User: The target is an Mce-associated membrane protein from Nocardia.

Target sequence: MTRHTIRRPDARAVGRITVTAAALTTLLTTSCGDPEPGPEPGGCTAAAFPAPFTDVDPCSAEAVLTAATAAVFSYRPAEQTDQRAAFRTARLLMDPGFATRTEPAAMVWAPITGALWQQWTTSGTTVTATARVTGDDHPADTATTSARVLTVTARPSDGGTPLHFTVYTHATRPNPAAGWQLSGLEVPS

Starting binder: MKKPLSSLKDNTRFAVHQFQEYIKKYGNGKTLEEDWKEFIEYLGGDPDDEDLKELYKEVEKYLKSQ

Co-folded model of the target and the binder:
Amino acid sequence: MTRHTIRRPDARAVGRITVTAAALTTLLTTSCGDPEPGPEPGGCTAAAFPAPFTDVDPCSAEAVLTAATAAVFSYRPAEQTDQRAAFRTARLLMDPGFATRTEPAAMVWAPITGALWQQWTTSGTTVTATARVTGDDHPADTATTSARVLTVTARPSDGGTPLHFTVYTHATRPNPAAGWQLSGLEVPS
Amino acid sequence: MKKPLSSLKDNTRFAVHQFQEYIKKYGNGKTLEEDWKEFIEYLGGDPDDEDLKELYKEVEKYLKSQ
Repeated sequence: MTRHTIRRPDARAVGRITVTAAALTTLLTTSCGDPEPGPEPGGCTAAAFPAPFTDVDPCSAEAVLTAATAAVFSYRPAEQTDQRAAFRTARLLMDPGFATRTEPAAMVWAPITGALWQQWTTSGTTVTATARVTGDDHPADTATTSARVLTVTARPSDGGTPLHFTVYTHATRPNPAAGWQLSGLEVPS
Repeated sequence: MKKPLSSLKDNTRFAVHQFQEYIKKYGNGKTLEEDWKEFIEYLGGDPDDEDLKELYKEVEKYLKSQ
């Protein structure tokens, strides 16, 4: 199947390079947060997330959405029983109701077989996802809601074929002073 | 009488799509529940997991309404 891209002749031996770590570094300016921080633009005063999300700006919906989505699609099969374990690593960034309701779907989001997961486990392969906000239209943010379309690329460390998703995401927060939480994620069919 | 796929919650809609792709490739005339258990096992999951059984009930409900 040829669409736009010329590929090497071998089946699946794509040789694509592992994507460099996702640019979740939008938090670089948070080091200026002293004991008496003023409100961020928009009035947000949320505390930092715990590890491993200490660099995620809780006052940036896009930072929360990209970090949570990348974590959901990043796998360490030697340490994780299945894709639900990866989903759970991102629970700190999620609305609790959304997290509980949605976790079982993580088993079925990607076409990853138990055999492939076991192969990755045995070989020590990991999958690193990056998520990027696209230029697609989205609703304007409100004080408590934000929606973004993301592109996700999940790359196996063994050089296997990357997985690509377009995902629709929503973040909410209870009030403008609170941090954002991932509250909706849809992989369109 | 048919319900469109878009009327389902996001999780159910995605599960239906993936399960139908599985059945198209690997289905062999077994019952829907047997195909689902094999689908979950094929993905490396535990088909006796209560949350996955609950997901199946929503998927089954949609598919049987077709």

Every structure and outcome here is a computer prediction, with no lab measurement behind it.

The first round is R13H/Q18S, in helix 1 of the starting binder, our template. It has no reliable placement on the target, so neither old residue has contacts to report. Give me a call: keep, cut, or indifferent?

Model: Indifferent; predicted binding is about flat. The variant cannot be placed reliably either, and the template stays.

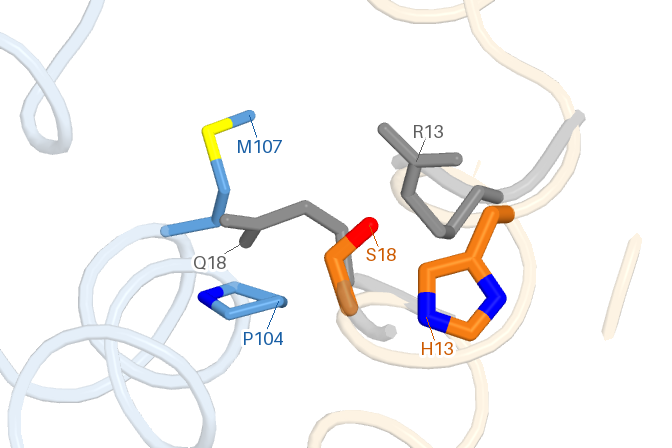
R13H/Q18S near target P104 and M107, with the old binder overlaid on the new pose; close-ups show old side chains in gray, new ones in orange and target residues in blue. Each close-up shows one of several predicted models, with close polar atoms joined by dashes; some don't hold up in repeat predictions, and the text doesn't count them.

User: G44A changes a binder loop residue, also without defined contacts. Does it improve recognition of the target?

Model: No, predicted recognition worsens. There is still no dependable pose to explain why, though loops often need backbone angles that suit glycine best.

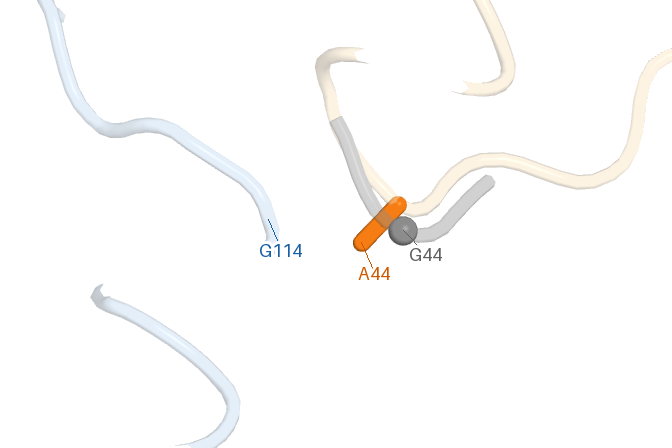
G44A with target G114.

User: Where does Q18R, on its own in helix 1 of this unplaced binder, stand relative to the template?

Model: Ahead in the prediction, so it becomes the template. The binder now has a defined pose, with R18 resting against target V108 and hydrogen-bonding to the backbone of W109. Arginine probably suits this spot because its long stem can cover a nonpolar side chain while its tip donates hydrogen bonds.

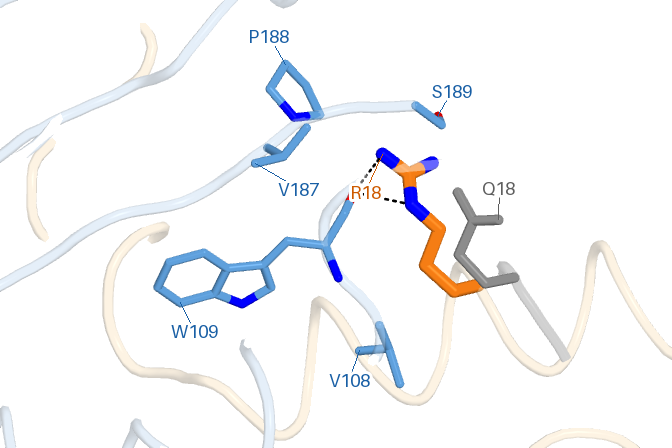
Q18R with target V108, W109, V187, P188 and S189.

User: F39, in the binder's helix 2, lies against target V108. Is F39K a tighter or a looser binder?

Model: Much looser, by prediction, and the pose is no longer reliable. Lysine likely puts a charge where the valine needs a nonpolar partner, and losing the ring may also weaken the binder's core.

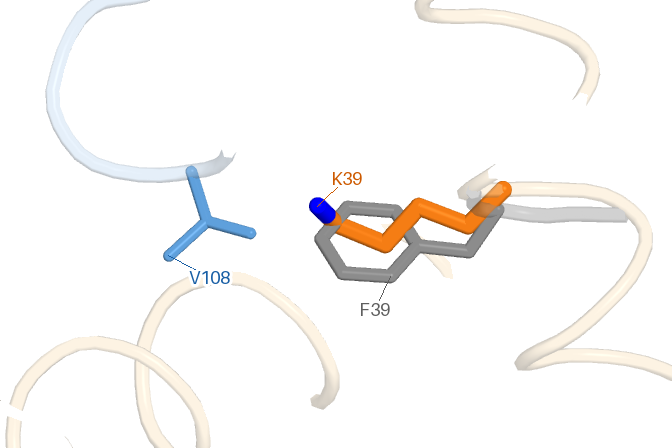
F39K overlaid on the template's pose, with target V108.

User: D51, in helix 3, forms a salt bridge with target R84 and touches P104. Keep or cut D51N, or is it indifferent?

Model: Cut; predicted binding worsens and the placement becomes uncertain. Asparagine is about the size of aspartate but neutral, so it may hold R84 too weakly at that length.

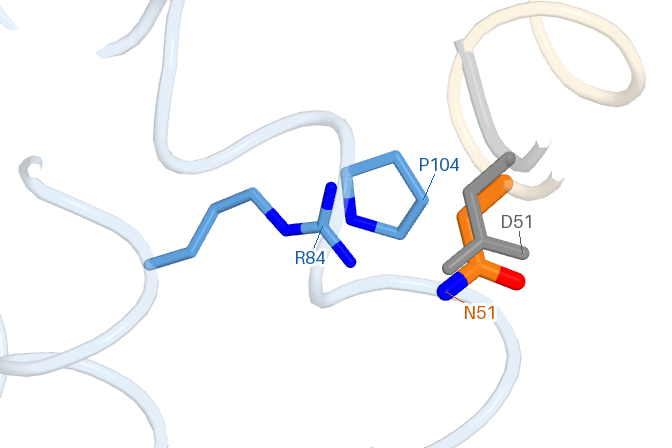
D51N with target R84 and P104.

User: Does D51Q, replacing the same partner of target R84 and P104, improve recognition?

Model: No; predicted recognition is essentially unaffected, and D51 stays. In a shifted pose, Q51 hydrogen-bonds to R84 and still touches P104. The charge therefore seems dispensable if the side chain can reach R84 another way, as glutamine's extra carbon may allow.

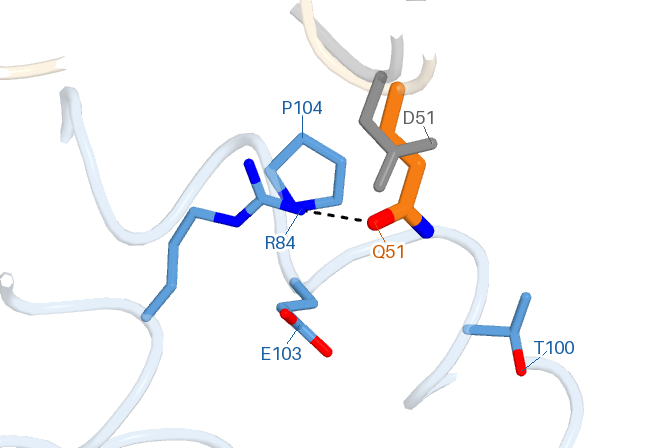
D51Q with target R84, T100, E103 and P104.

User: Binder R18 contacts target V108 and the W109 backbone. Where does R18K stand?

Model: Behind the template in the prediction, with no trustworthy pose. Positive charge alone is evidently not enough. Lysine may lack the reach and the broad hydrogen-bonding tip of arginine.

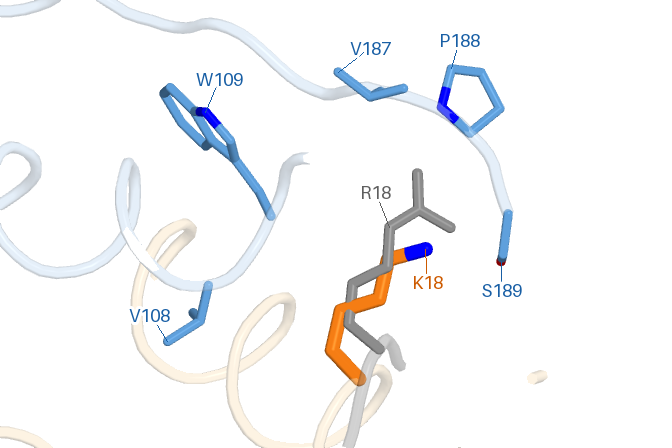
R18K with target V108, W109, V187, P188 and S189.

User: S7, in helix 1, has no consistent contact with the target. Is S7R tighter or looser?

Model: Neither; predicted affinity roughly matches the template, which stays. R7 finds no lasting partner either, which probably explains the tie.

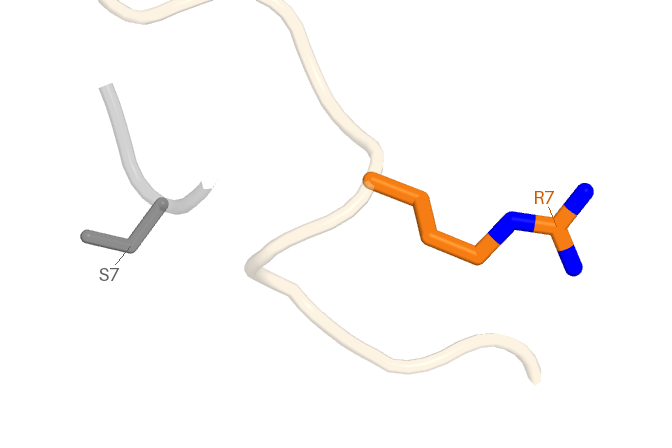
S7R, with the old binder overlaid on the new pose and no target residue near enough to draw.

User: Binder loop residue G45 only grazes target M107. What is your call on G45L?

Model: Indifferent; modelled binding is about flat, so G45 stays. L45 settles against M107 and the pose shifts, bringing binder L52 onto M107 too. But binder F14, F39 and L43 lose their contacts with target V187, V108 and M107, respectively, and binder D49 approaches the like-charged target D82. Gains and losses plausibly cancel.

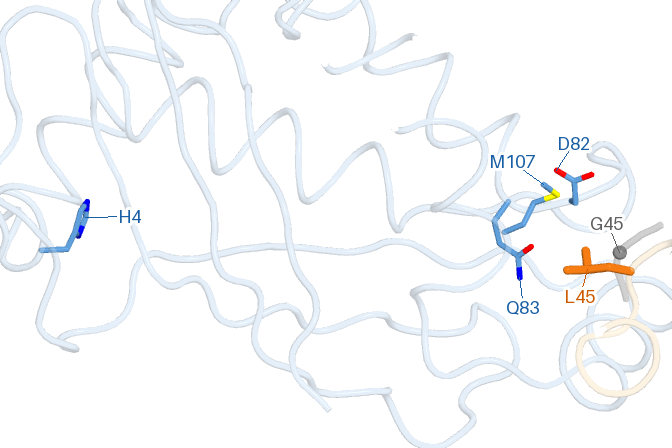
G45L with target H4, D82, Q83 and M107.

User: L52, in helix 3, sits against target P104. Does L52A improve recognition?

Model: No, predicted recognition worsens sharply, and the binder loses its defined placement. Alanine is probably too short to cover the proline ring, and may leave a gap between the binder's helices.

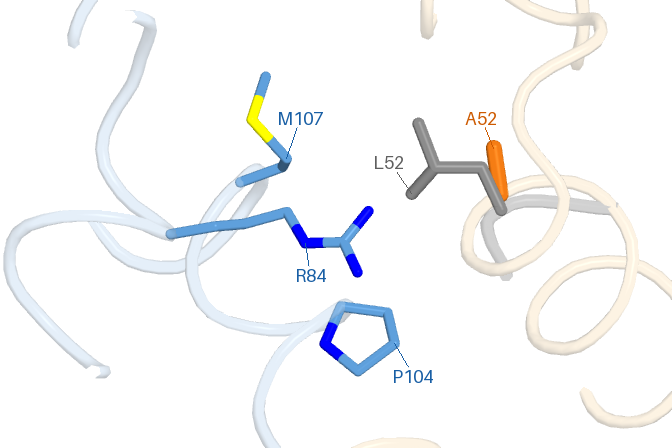
L52A overlaid on the template's pose, with target R84, P104 and M107.

User: E41, in helix 2, makes no persistent target contact. How does E41Q compare with the template?

Model: About level in the prediction, so it is not adopted. The pose moves, but Q41 also lacks a regular partner, suggesting that this charge matters little.

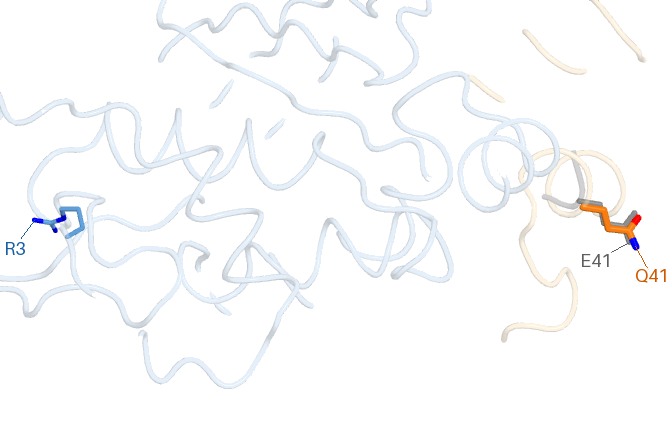
E41Q with target R3.

User: Binder K3, in the opening loop, has no stable contact, while R18 engages target V108 and the W109 backbone. Is K3Y/R18M tighter or looser?

Model: Neither; computed affinity is about the same, and the template stands. Y3 lies against target H138, P139, A147, R148, V149 and Y168 and hydrogen-bonds to the T169 backbone. M18 loses the hydrogen bond and only brushes V108. The tyrosine may offset that loss, but neither change is tested alone.

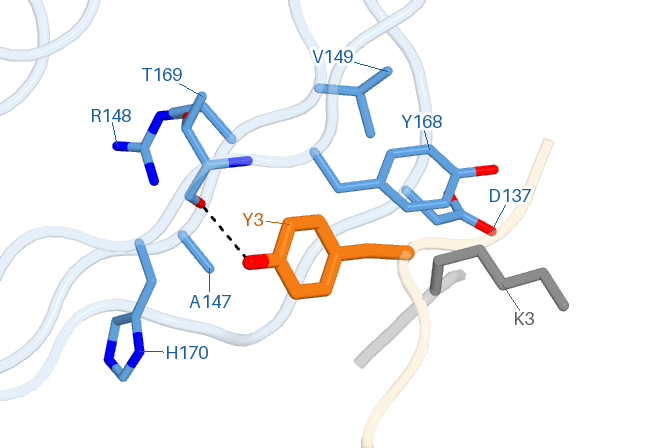
K3Y with target D137, A147, R148, V149, Y168, T169 and H170.

User: And K3L alone, replacing that unengaged lysine: keep, cut, or indifferent?

Model: Indifferent; predicted binding hardly moves, so K3 remains. L3 makes no lasting contact, so a nonpolar side chain alone seems insufficient to reach the patch that tyrosine finds.

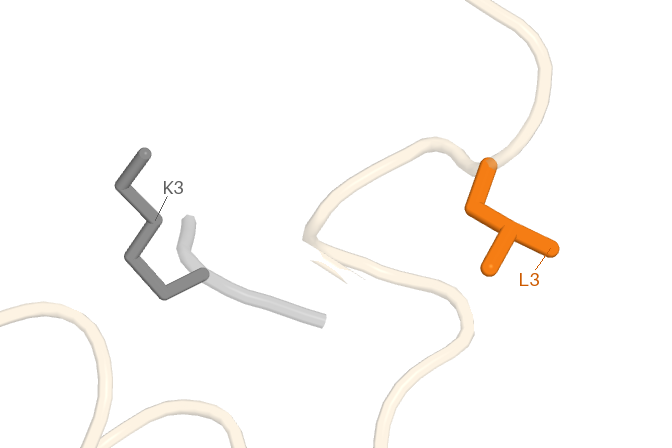
K3L, with the old binder overlaid on the new pose and no target residue within drawing range.

User: L55, in helix 3, rests on target P104. Does L55Y improve recognition?

Model: Yes, predicted recognition improves greatly, and this is the new template. Y55 covers both P104 and A105, likely because a flat ring fits well over these small nonpolar residues.

The pose also shifts. Binder D10 meets target E186, binder N11 moves its hydrogen bond from the target's R101 backbone to that of L185, and binder F14 leaves L185 and E186 for V108. Some of the gain may come from this reseating.

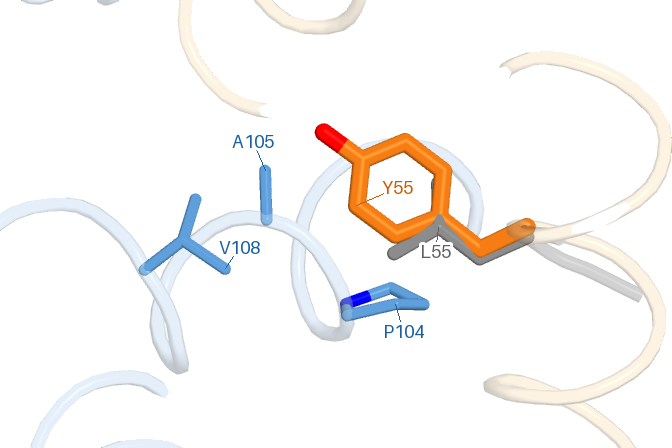
L55Y with target P104, A105 and V108.

User: D10, in helix 1, lies against target E186, putting two negative charges close together. Where does D10S stand?

Model: Far behind the template in the prediction, so D10 stays. S10 touches E186 and hydrogen-bonds to it, and in a shifted pose binder R18 gains contact with target V108. These contacts look favorable and do not explain the drop.

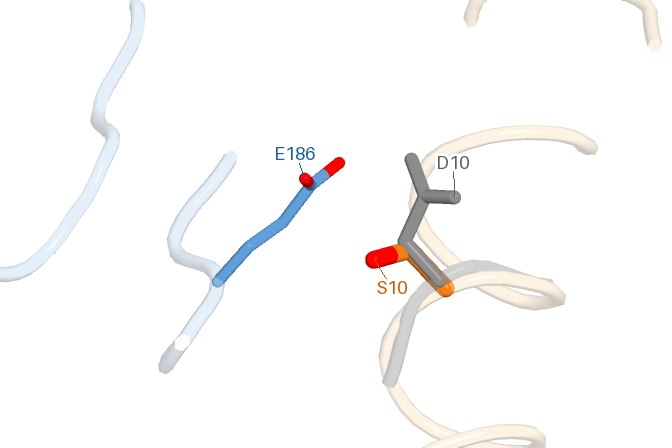
D10S with target E186.

User: Binder loop residue L5 touches target H170. L43, in helix 2, lies on target M107 and V108 and shares a backbone hydrogen bond with G114. Is L5N/L43S tighter or looser?

Model: Predicted to be much looser. N5 has no consistent contact, and S43 merely skims target Q83, M107, V108 and I112 through G114. Binder K2, R13 and R18 gain contacts with target Y168, E186 and W109, respectively, while D10 leaves E186 and N11 loses its bond to L185. Lost nonpolar packing is a likely cause, but the blame cannot be assigned to either change.

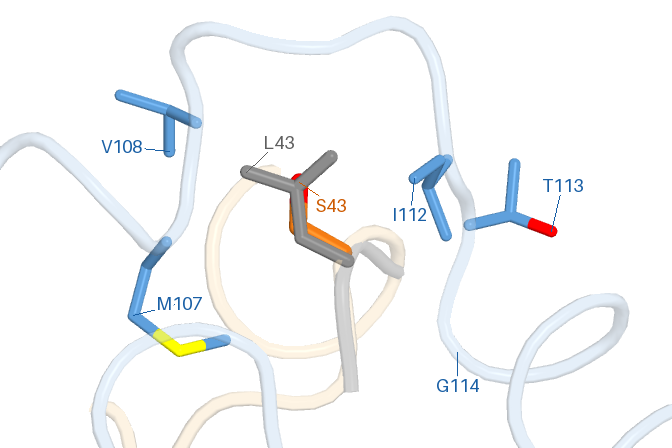
L43S with target M107, V108, I112, T113 and G114.

User: In helix 1, K9 has no regular target contact, and D10 sits against the like-charged target E186. Your call on K9E/D10S?

Model: Keep; predicted binding improves, and the pair joins the template. S10 again touches and hydrogen-bonds to E186, while E9 has no steady partner. Binder S7 gains a hydrogen bond to the target's L185 backbone, and binder L52 reaches target M107.

Since D10S alone fares so poorly, K9E matters in this pairing, though its own effect is untested. It may act through the helix's charge balance or positioning, but the contacts do not settle that.

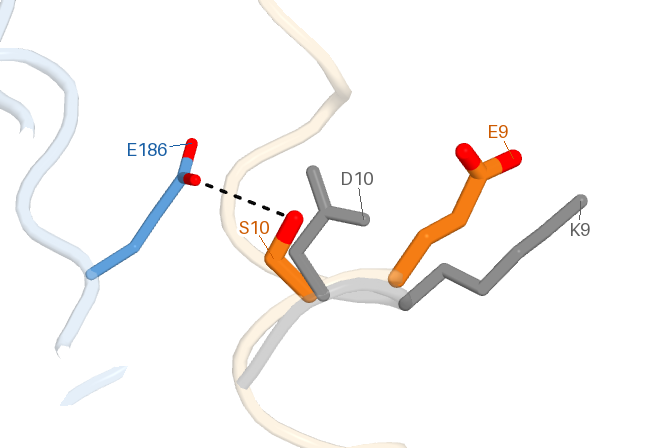
K9E/D10S with target E186.

User: L63, in helix 3, has no sustained contact with the target. Does L63I improve recognition?

Model: No; predicted recognition is about unchanged, and L63 stays. I63 makes no steady contact either. Binder L8 and L52 pick up target R101 and R84, respectively, while binder L43 loses target V108, an apparently even trade.

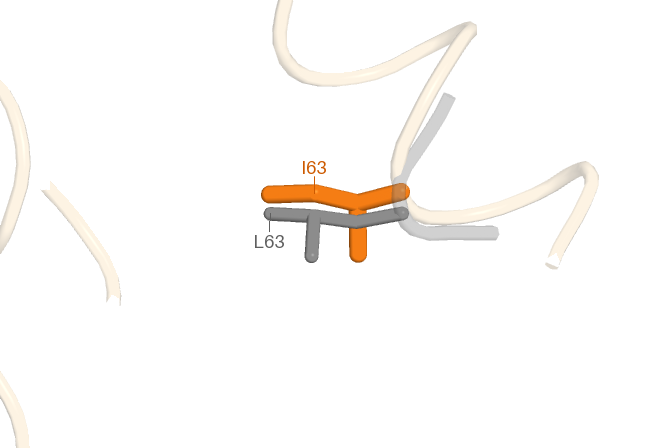
L63I, with no target residue close enough to draw.

User: Which design is best overall?

Model: The one carrying K9E/D10S/Q18R/L55Y. It is predicted to bind far better than the start, with a confidently modelled interface.

Final binder: MKKPLSSLESNTRFAVHRFQEYIKKYGNGKTLEEDWKEFIEYLGGDPDDEDLKEYYKEVEKYLKSQ

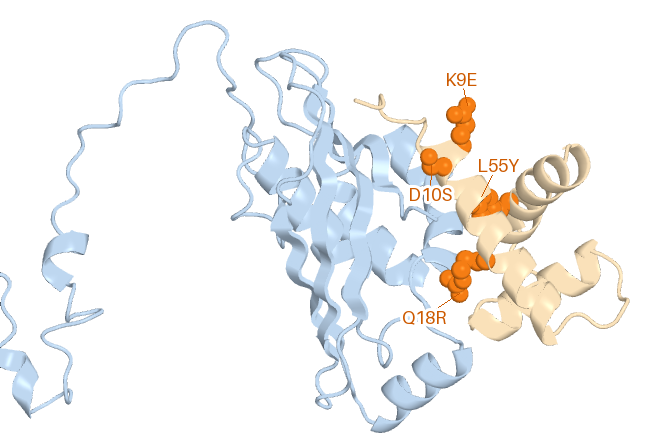
The final complex, with the target in pale blue, the binder in pale orange and side chains that differ from the start as orange spheres.

User: What does this target want from a binder?

Model: The predictions favor large nonpolar side chains over the target's P104 to W109 stretch. Binder Y55 covers P104 and A105, L52 covers P104 and M107, F39 meets V108, and L43 meets M107 and V108. Binder F14 spans V108, W109 and V187 through S189, though it is never varied.

Polar contacts surround this patch. Arginine is favored at binder position 18, where it finally hydrogen-bonds to the target's V108 and A110 backbone. Binder D49 and D51 form salt bridges with target R84, with glutamine tolerated at 51. Binder S7 and N11 bond to the target's L185 backbone, N11 also bonds to W109, and the backbones of binder Y42 and L43 pair with target G114. Serine at binder position 10 suits target E186, but is favored only alongside E9.

The predictions argue against lysine at binder positions 18 or 39, alanine at 52, asparagine at 51, D10S alone and the L5N/L43S pair, and against G44A in the starting design. They offer little for the swaps tried at 3, 7, 41, 45 and 63, and show that an extra contact need not improve the interface as a whole.